# Side-chain changes in an antibody against a TIGR02647 family protein

The target is a TIGR02647 family protein: MSLTPELVAELEILALFNLDSSQEGLKIHQTAAPKAIAAAQRLFDKELITQNDGGYLTSLGRDAAQHVQTLLTILTVQETA

The starting antibody Fv, numbered sequentially along each chain: VH: QVQLQESGPGLVKPSETLSLTCTVSGFSVSVRFWHWVRQAPGKGLEWLGVIYDIGQTDYNTPFTSRLTISVDTSKNQFSLKLSSVTAADTAVYYCARLHGGTIAHWGQGTLVTVSS VL: EIVLTQSPDFQSVTPKEKVTITCRASQSVYSSLHWYQQKPDQSPKLLIKHASTLQSGIPSRFSGSGSGTDFTLTINSLEAEDAATYYCQQNVGSIYTFGQGTKLEIK

Structure prediction before any mutation:
């Protein structure tokens, strides 16, 4: 399975969430790029976020965002302590 | 197949608390988004609120001070409490599940009458 | 609050005719607009999701169109069983709203 532009846009949104806080949400404003607005809708339809324009991560959304952010950390050169 | 069934008293006295339970079968209540919607006799549909799998809620503006939606995972149920009821709260109450971005699964509805 | 205004409130229609119901939003709801059918003493039934996507099991005579603020539900060849009340519904932000409903009766 390939990474489509639609999936990439969804992963990019998941990467924006602050995983260190359950109280911090995200909003995709109506002035954002159309692809980002559509990607947020698809994440809501998949029940990964609580609102069509962002909100909070659901339990499944947090798992997905953790995997995305971990993968991005691994794929970028990161110096270990 | 997801099945939803409302239960609770059909008659509630003014000023008391309306309390309903939705029993969920065929799916875990601890995932997805669970809604309450009501419909006064002869009137349209009115969205009341939602509880998310993370325990957070959003309530329709007129109900923020009177409405509580909660989940009991051990019984696979979610509940509605509406305090300080009046005759205006007489309605058929539906529990429902959001799926794929839409409220696609509805209970049968239960009539609650607020009367002395 | 996003207000949805349906038109008409009521329509008496002849079988086999084309029926059009409109829903206008007070601000853009993009394509997050859905249509429900409700027959007497029954729960609402989802017909159209995301403005134009037909729900599984719904007859192809139903269709939806529009985006932004202006939306239309069309029944191309009305059947007797289509006598019902129809609602549009939006869920853009955290607050969901329904239109006031459109009642269709068969002549």
């Amino acid at each position: 399975m390939s990474l489509t532009p639609e999936l990439v846009a969804e992963l990019e949104i998941l990467a924006l969430f602050n995983l260190d806080s359950s109280q911090e949400g995200l909003k995709i404003h109506q002035t954002a790029a159309p692809k980002a607005i559509a990607a947020a809708q698809r994440l809501f339809d998949k029940e990964l976020i609580t609102q069509n324009d962002g909100g909070y991560l659901t339990s499944l959304g947090r798992d997905a965002a953790q995997h995305v952010q971990t993968l991005l950390t691994i794929l970028t050169v990161q110096e270990t302590a | 197949q997801v099945q939803l069934q409302e239960s609770g008293p059909g008659l509630v006295k003014p000023s008391e608390t309306l309390s309903l339970t939705c029993t969920v079968s065929g799916f875990s209540v601890s995932v997805r988004f669970w809604h309450w919607v009501r419909q006064a006799p002869g009137k349209g549909l009115e969205w009341l609120g939602v509880i998310y799998d993370i325990g957070q809620t959003d309530y329709n503006t007129p109900f923020t001070s009177r409405l509580t939606i909660s989940v009991d995972t051990s019984k696979n149920q979610f509940s509605l409490k509406l305090s300080s009821v009046t005759a205006a709260d007489t309605a058929v109450y539906y529990c429902a599940r959001l799926h794929g971005g839409t409220i696609a699964h509805w209970g049968q509805g239960t009539l609650v009458t607020v009367s002395s | 609050e996003i207000v949805l205004t349906q038109s008409p409130d009521f329509q008496s229609v002849t079988p086999k005719e084309k029926v059009t119901i409109t829903c206008r939003a007070s601000q853009s709801v993009y394509s997050s607009l859905h249509w429900y059918q409700q027959k007497p003493d029954q729960s609402p039934k989802l017909l159209i999701k995301h403005a134009s996507t037909l729900q599984s099991g719904i007859p192809s005579r139903f269709s939806g169109s529009g985006s932004g603020t202006d939306f239309t539900l069309t029944i191309n060849s009305l059947e007797a069983e289509d006598a019902a009340t129809y609602y549009c519904q939006q869920n853009v932000g955290s607050i969901y709203t329904f239109g006031q409903g459109t009642k269709l009766e068969i002549k």

Every structure and every effect on binding described here is computed rather than measured.

## Heavy-chain Gly101 to Phe

What happens when heavy-chain Gly101, in CDR-H3, takes on an aromatic ring?

Result: Predicted binding is greatly reduced, and the starting design remains the running best. The glycine only grazes target Phe44 and Asp45, and with phenylalanine the model finds no reliable pose. The loop may lie too close to the target to admit a ring.

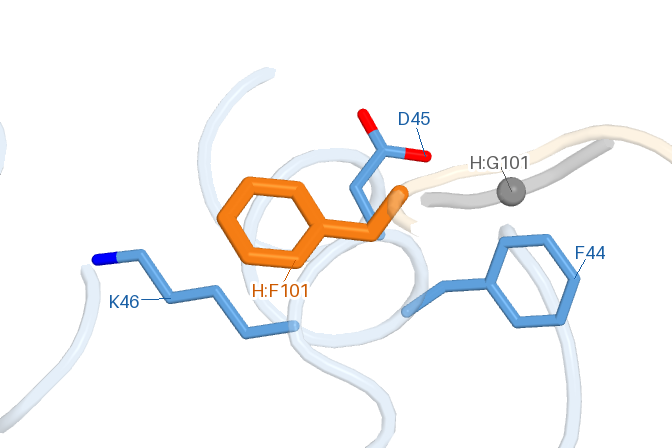
Heavy-chain Gly101 to Phe, overlaid on the earlier pose, with the old residue gray, the new one orange and target Phe44, Asp45 and Lys46 blue. Throughout, dashed lines are the polar contacts of just the one model drawn; the discussion ignores those that don't recur across predictions.

## Heavy-chain Arg32 to Gly

How does the design fare when glycine replaces the positively charged heavy-chain Arg32 in CDR-H1?

Result: The calculation favors this variant, which becomes the running best. Arg32 rests against target Glu47 and forms a salt bridge with it, whereas glycine hardly reaches it. In exchange, Glu47 gains a salt bridge to heavy-chain Arg97 and a hydrogen bond to heavy-chain His99. These CDR-H3 residues may be better partners for the carboxylate.

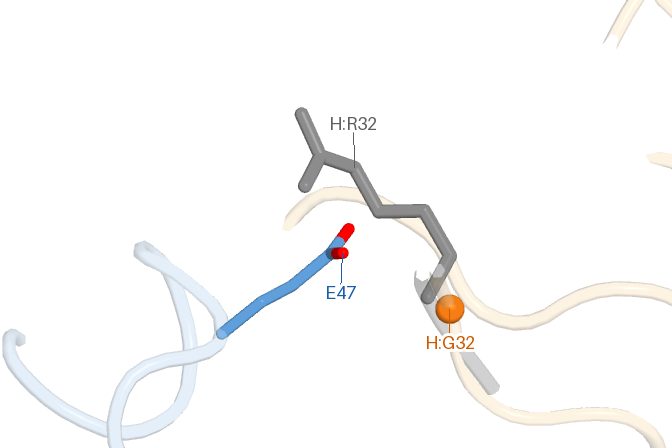
Heavy-chain Arg32 to Gly, beside target Glu47.

## Heavy-chain Gly101 to Ile

With heavy-chain Gly32 carried forward, what does a branched isoleucine do in place of heavy-chain Gly101?

Result: By the model, the variant is far less likely to bind than the running best. Glycine's light contact with target Phe44 and Asp45 gives way to an uncertain pose. Branching next to the backbone may crowd the site or restrict the loop's shape.

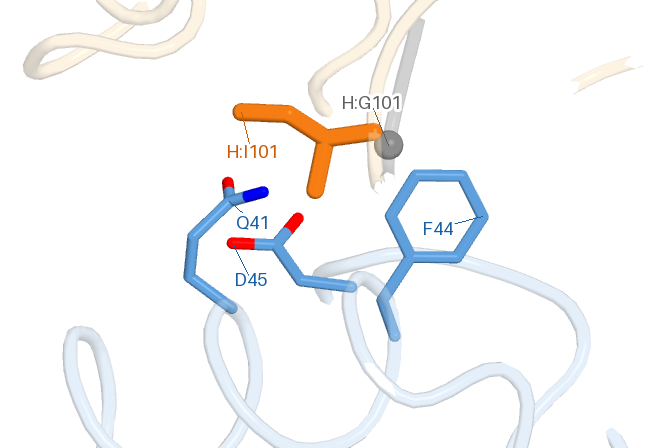
Heavy-chain Gly101 to Ile, overlaid on the earlier pose near target Gln41, Phe44 and Asp45.

## Heavy-chain Gly101 to Met

How does methionine, unbranched and flexible, compare with heavy-chain Gly101?

Result: Predicted binding is much weaker, so glycine stays. The model can no longer place the antibody with confidence. Even a pliable side chain seems too much for the space beside target Phe44 and Asp45.

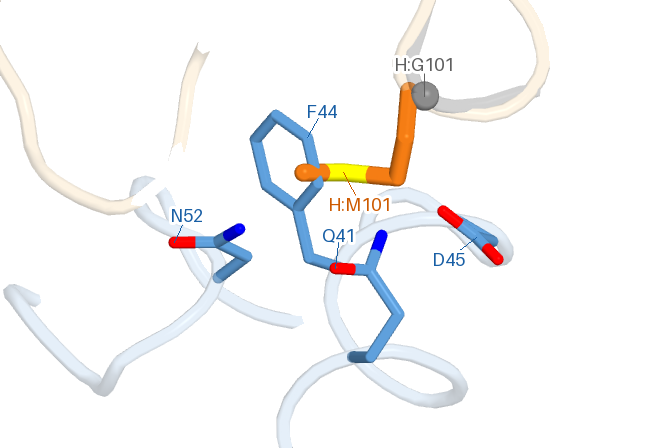
Heavy-chain Gly101 to Met, overlaid on the earlier pose near target Gln41, Phe44, Asp45 and Asn52.

## Heavy-chain Leu98 to Asp

What follows from exchanging heavy-chain Leu98, in CDR-H3, for an acidic residue?

Result: The change is strongly disfavored by the calculation and is dropped. Leucine lies against the ring of target Phe44, while the aspartate variant has no dependable pose. A likely reason is that a carboxylate gives up this hydrophobic contact and is costly to bury beside a nonpolar ring.

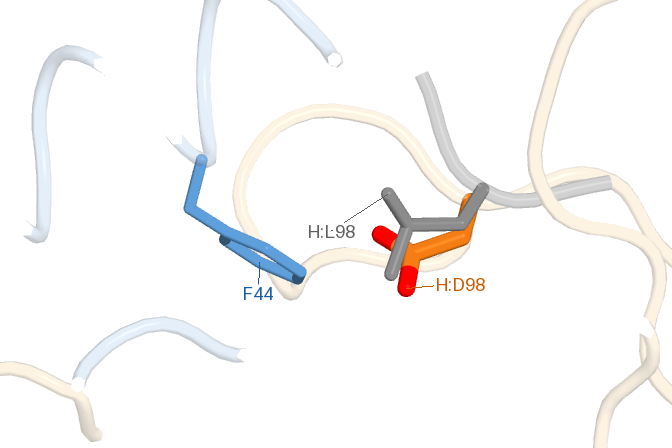
Heavy-chain Leu98 to Asp, beside target Phe44.

## Heavy-chain Phe33 to Tyr

Tyrosine adds a single hydroxyl to heavy-chain Phe33 in CDR-H1. What is the effect?

Result: Predicted binding is sharply reduced relative to the running best. Phenylalanine nestles among target Phe44, Glu47, Thr50 and Thr58, but tyrosine yields no convincing complex. The site may lack either the room or the hydrogen-bond partner that a buried hydroxyl needs.

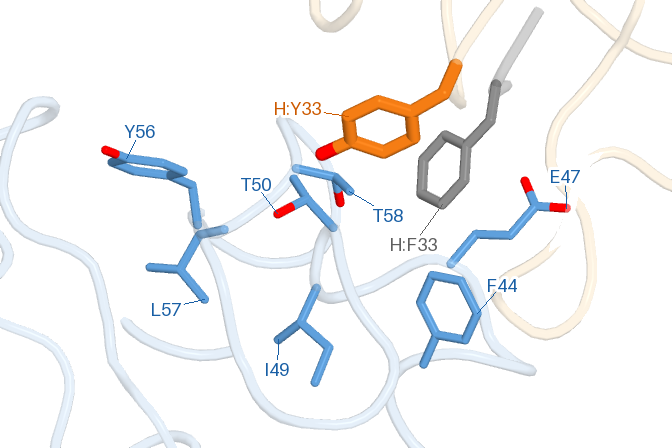
Heavy-chain Phe33 to Tyr, among target residues including Phe44, Glu47, Thr50 and Thr58.

## Heavy-chain Ile54 to Gly

What happens when heavy-chain Ile54, in CDR-H2, becomes glycine?

Result: The model rates this variant much less likely to bind, and isoleucine is kept. Its side chain leans on target Thr58, and without it the pose is uncertain. Glycine removes a nonpolar contact and may also loosen the loop.

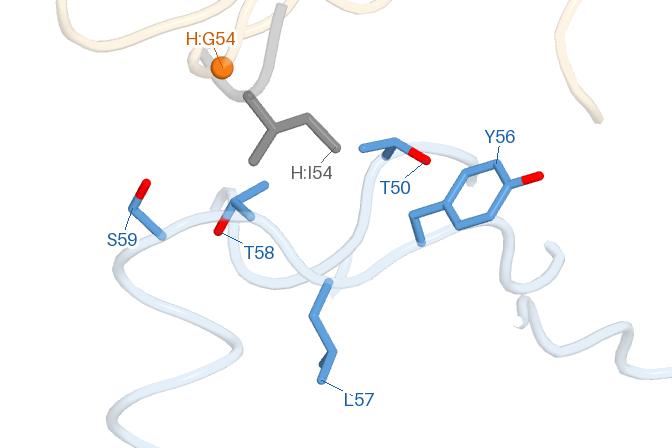
Heavy-chain Ile54 to Gly, near target Thr50, Tyr56, Leu57, Thr58 and Ser59.

## Heavy-chain Phe33 to Arg

How does a long, positively charged arginine fare in place of heavy-chain Phe33?

Result: Predicted binding is weaker than for the running best. Arginine keeps contact with target Glu47 and adds a salt bridge to it, but gives up the packing against target Phe44, Thr50 and Thr58. Heavy-chain Arg97 loses its own bridge to Glu47. Hydrogen bonds also disappear between light-chain Ser32 and target Gln41, and between the light-chain Asn91 backbone and target Asn52. The new charge pair appears merely to displace an existing one.

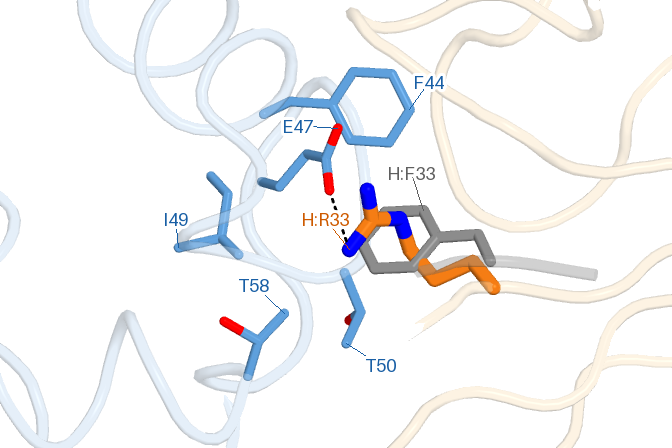
Heavy-chain Phe33 to Arg, with target Phe44, Glu47, Ile49, Thr50 and Thr58.

## Heavy-chain Gly101 to Asp

What does a short, charged aspartate do in place of heavy-chain Gly101?

Result: The calculation heavily disfavors it, and the running best stands. Where glycine skims target Phe44 and Asp45, aspartate leaves no trustworthy pose. Repulsion from Asp45 could contribute, but the uncharged replacements do about as poorly, which points to limited space or a backbone shape that needs glycine.

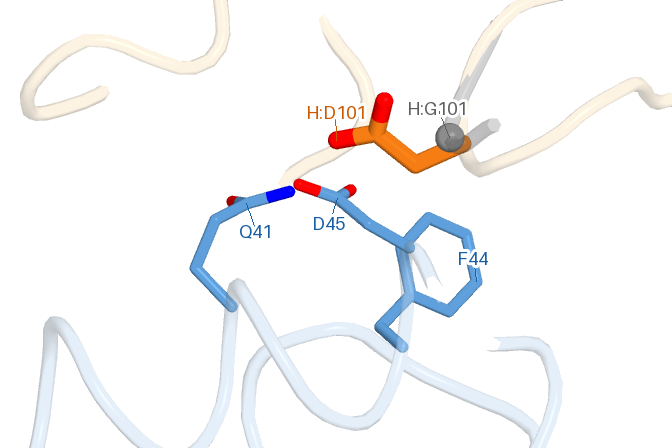
Heavy-chain Gly101 to Asp, overlaid on the earlier pose near target Gln41, Phe44 and Asp45.

## Heavy-chain Asp53 to Glu

Glutamate has the same charge as heavy-chain Asp53 in CDR-H2 and one more methylene group. How do they compare?

Result: Glutamate reduces predicted binding, so aspartate stays. Both sit against target Thr58 and hydrogen-bond to the backbone and side chain of target Ser59. However, neighboring heavy-chain Ile54 loses its packing against Thr58. The longer side chain may keep its own bonds by nudging the loop away.

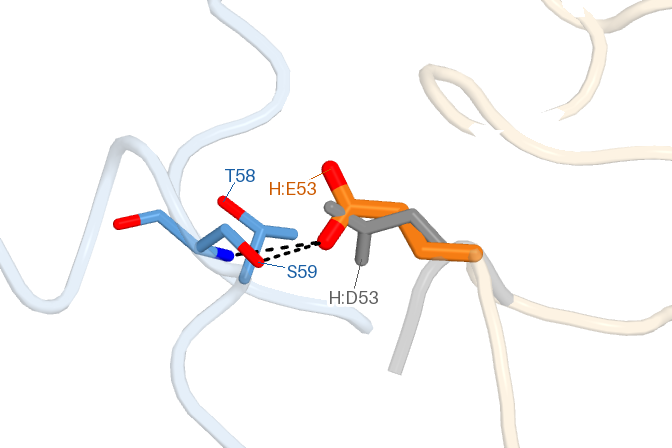
Heavy-chain Asp53 to Glu, beside target Thr58 and Ser59.

## Heavy-chain Phe33 to Ile

What is the effect of isoleucine, another hydrophobic residue, in place of heavy-chain Phe33?

Result: Predicted binding is far weaker than for the running best. Of the ring's contacts with target Phe44, Glu47, Thr50 and Thr58, only a faint one with Thr58 survives. Light-chain Tyr30 also parts from target Gln30, and a new hydrogen bond from the heavy-chain Gly100 backbone to target Glu47 does not compensate. Hydrophobicity alone seems insufficient here.

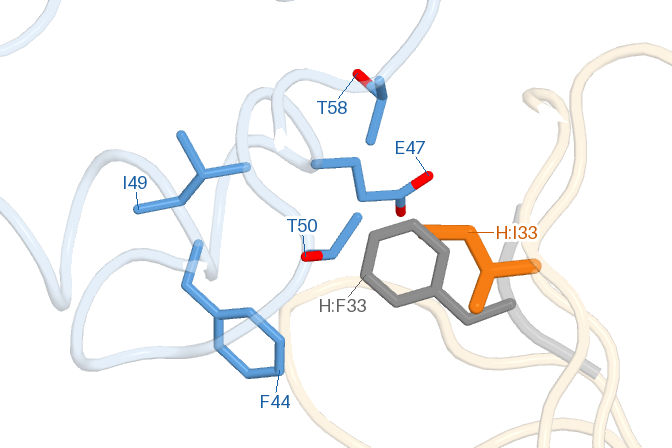
Heavy-chain Phe33 to Ile, with target Phe44, Glu47, Ile49, Thr50 and Thr58.

## Heavy-chain Phe33 to Leu

Leucine branches at the same carbon as phenylalanine. How does it fare in place of heavy-chain Phe33?

Result: The variant is less likely to bind, by the model, and phenylalanine is retained. Leucine only brushes target Phe44, Thr50 and Thr58, probably underfilling the ring's space. Heavy-chain Ile54 gains contact with target Tyr56 and the heavy-chain Gly100 backbone hydrogen-bonds to target Glu47, while light-chain Tyr30 loses its packing against target Gln30 and Ile37.

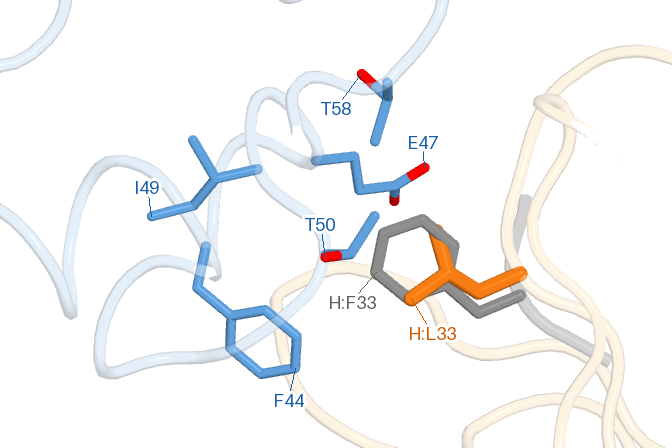
Heavy-chain Phe33 to Leu, with target Phe44, Glu47, Ile49, Thr50 and Thr58.

## Light-chain Gly93 to Thr

What happens when light-chain Gly93, in CDR-L3, acquires a small polar side chain?

Result: Predicted binding is essentially unchanged, and the running best keeps glycine. The glycine backbone hydrogen-bonds to target Asn52, whereas threonine just reaches target Asp53. Light-chain Ser32 loses its hydrogen bonds to target Gln41 and Asn52, and light-chain Tyr30 its contact with target Gln30. Heavy-chain Tyr52 gains a hydrogen bond to the backbone of target Thr50. That gain may offset the losses, or the lost contacts may matter little.

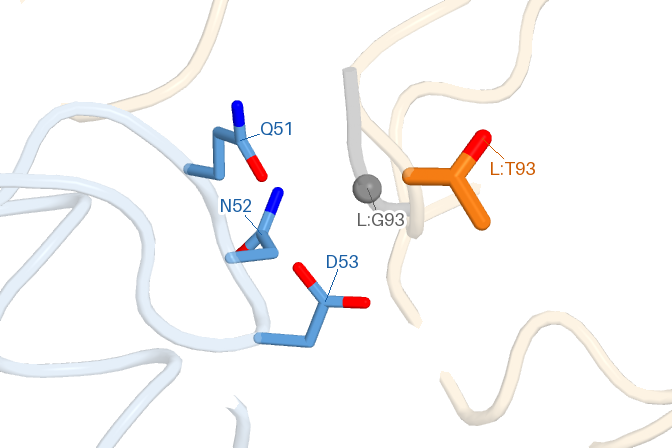
Light-chain Gly93 to Thr, near target Gln51, Asn52 and Asp53.

## Light-chain Tyr30 to Thr

How does the design respond when light-chain Tyr30, in CDR-L1, becomes the smaller threonine?

Result: Predicted binding is improved, making this variant the running best. Tyrosine lies against target Gln30 and Ile37, while threonine makes no lasting contact with the target. The contacts do not explain the gain, though they suggest that this patch is dispensable.

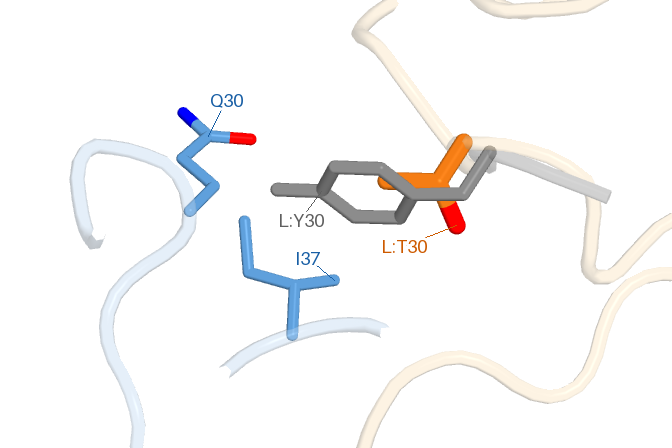
Light-chain Tyr30 to Thr, near target Gln30 and Ile37.

## Light-chain Tyr96 to Trp

With light-chain Thr30 also carried forward, what does a larger ring do in place of light-chain Tyr96 in CDR-L3?

Result: The calculation disfavors tryptophan, and tyrosine stays. Both residues make only marginal contact with target Phe44, so the contacts offer no clear reason for the difference.

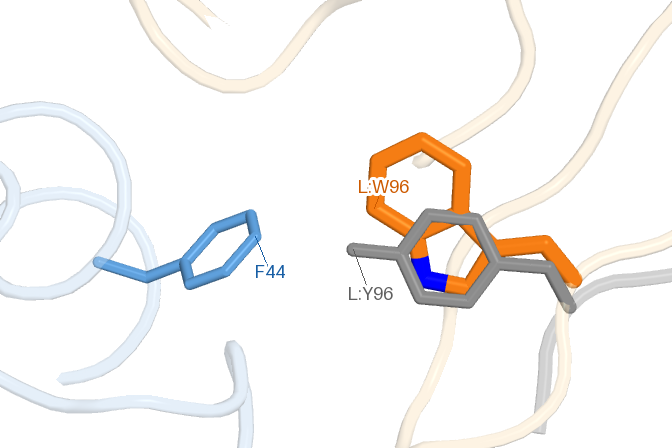
Light-chain Tyr96 to Trp, beside target Phe44.

## Heavy-chain Phe33 to Trp

What follows when the single ring of heavy-chain Phe33 becomes tryptophan's double ring?

Result: Compared with the running best, predicted binding is greatly reduced. Tryptophan keeps the contacts with target Phe44, Glu47, Thr50 and Thr58 and extends to target Ile49. Glu47 gains a hydrogen bond from the heavy-chain Gly100 backbone but loses its salt bridge to heavy-chain Arg97. Together with the other replacements here, this suggests a site closely matched to phenylalanine's size and shape.

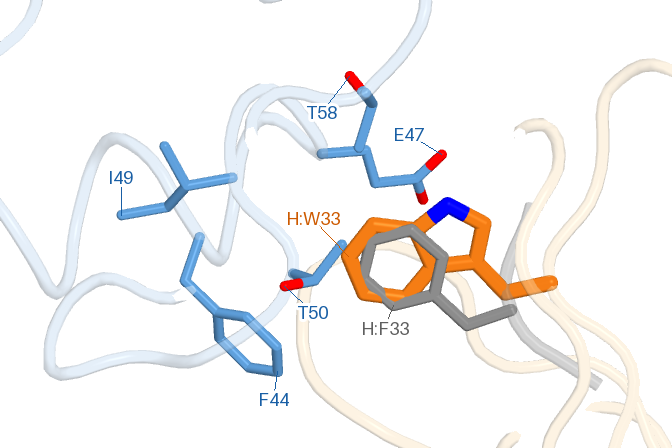
Heavy-chain Phe33 to Trp, with target Phe44, Glu47, Ile49, Thr50 and Thr58.

## Heavy-chain Gln56 to Arg

What is the effect of exchanging neutral heavy-chain Gln56, in CDR-H2, for arginine?

Result: Predicted binding is stronger, and the variant becomes the running best. Arginine preserves glutamine's packing against target Tyr56 and adds a hydrogen bond to the backbone of target Ser22. Its longer reach probably lets it serve both partners at once.

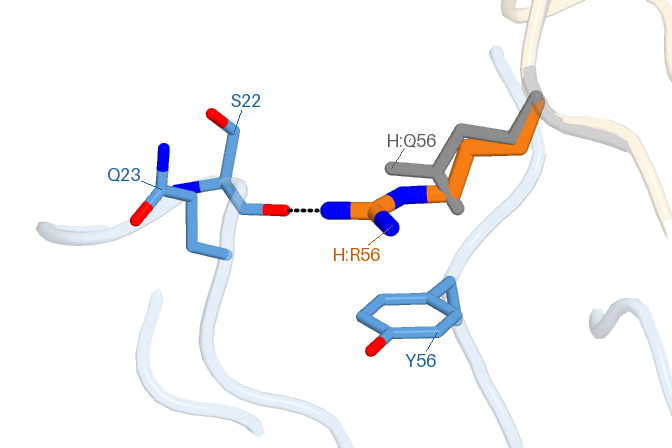
Heavy-chain Gln56 to Arg, near target Ser22, Gln23 and Tyr56.

## Heavy-chain Gly32 to Arg

Now that light-chain Thr30 and heavy-chain Arg56 are in place, what happens if heavy-chain Gly32 returns to arginine?

Result: The model finds the variant less likely to bind, so glycine is kept. Arginine regains the packing and salt bridge with target Glu47 that glycine lacks, but heavy-chain Arg97 and His99 lose their bonds to that residue. This supports the idea that Arg32 competes with CDR-H3 for the same carboxylate.

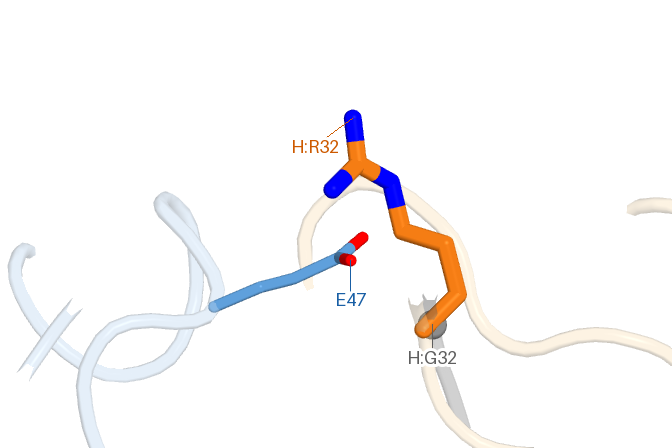
Heavy-chain Gly32 to Arg, beside target Glu47.

## The final design and what the predictions favor

The best design overall has this sequence: VH: QVQLQESGPGLVKPSETLSLTCTVSGFSVSVGFWHWVRQAPGKGLEWLGVIYDIGRTDYNTPFTSRLTISVDTSKNQFSLKLSSVTAADTAVYYCARLHGGTIAHWGQGTLVTVSS VL: EIVLTQSPDFQSVTPKEKVTITCRASQSVTSSLHWYQQKPDQSPKLLIKHASTLQSGIPSRFSGSGSGTDFTLTINSLEAEDAATYYCQQNVGSIYTFGQGTKLEIK

It combines heavy-chain Arg32 to Gly, heavy-chain Gln56 to Arg and light-chain Tyr30 to Thr. Its predicted binding is much stronger than that of the starting design, and its interface is modelled with confidence.

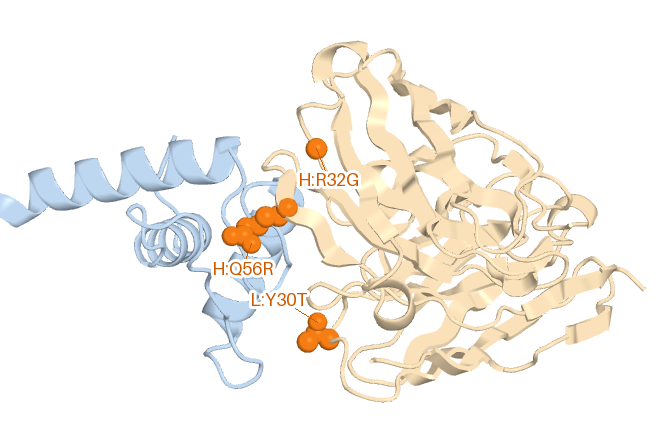
The whole final complex, with the target pale blue, the antibody pale orange and the side chains that differ from the start as orange spheres.

The predictions favor a closely fitted nonpolar core on the heavy chain: Phe33 against target Phe44, Glu47, Thr50 and Thr58, heavy-chain Leu98 against target Phe44, and heavy-chain Ile54 against target Thr58. Heavy-chain Tyr52 adds packing at target Thr50, although no variant tests it.

Around that core, they favor polar side chains of suitable reach. Heavy-chain Arg97 and His99 engage target Glu47 when heavy-chain position 32 is glycine. A short acid, heavy-chain Asp53, suits target Ser59, and a long donor, heavy-chain Arg56, spans target Tyr56 and the Ser22 backbone. Light-chain Ser32, Gly93 and Ser94 meet target Gln41, Gln51 and Asn52 in a region that seems more tolerant, and light-chain position 30 does better with threonine than with tyrosine.

The calculation disfavors every tested replacement of heavy-chain Gly101 or Phe33. On the same chain it also disfavors an acid at 98, glycine at 54, a longer acid at 53 and a competing arginine at 32, as it does tryptophan at light-chain position 96. Against this target, an added contact appears to help only when the core fit and the CDR-H3 bonds to target Glu47 stay intact.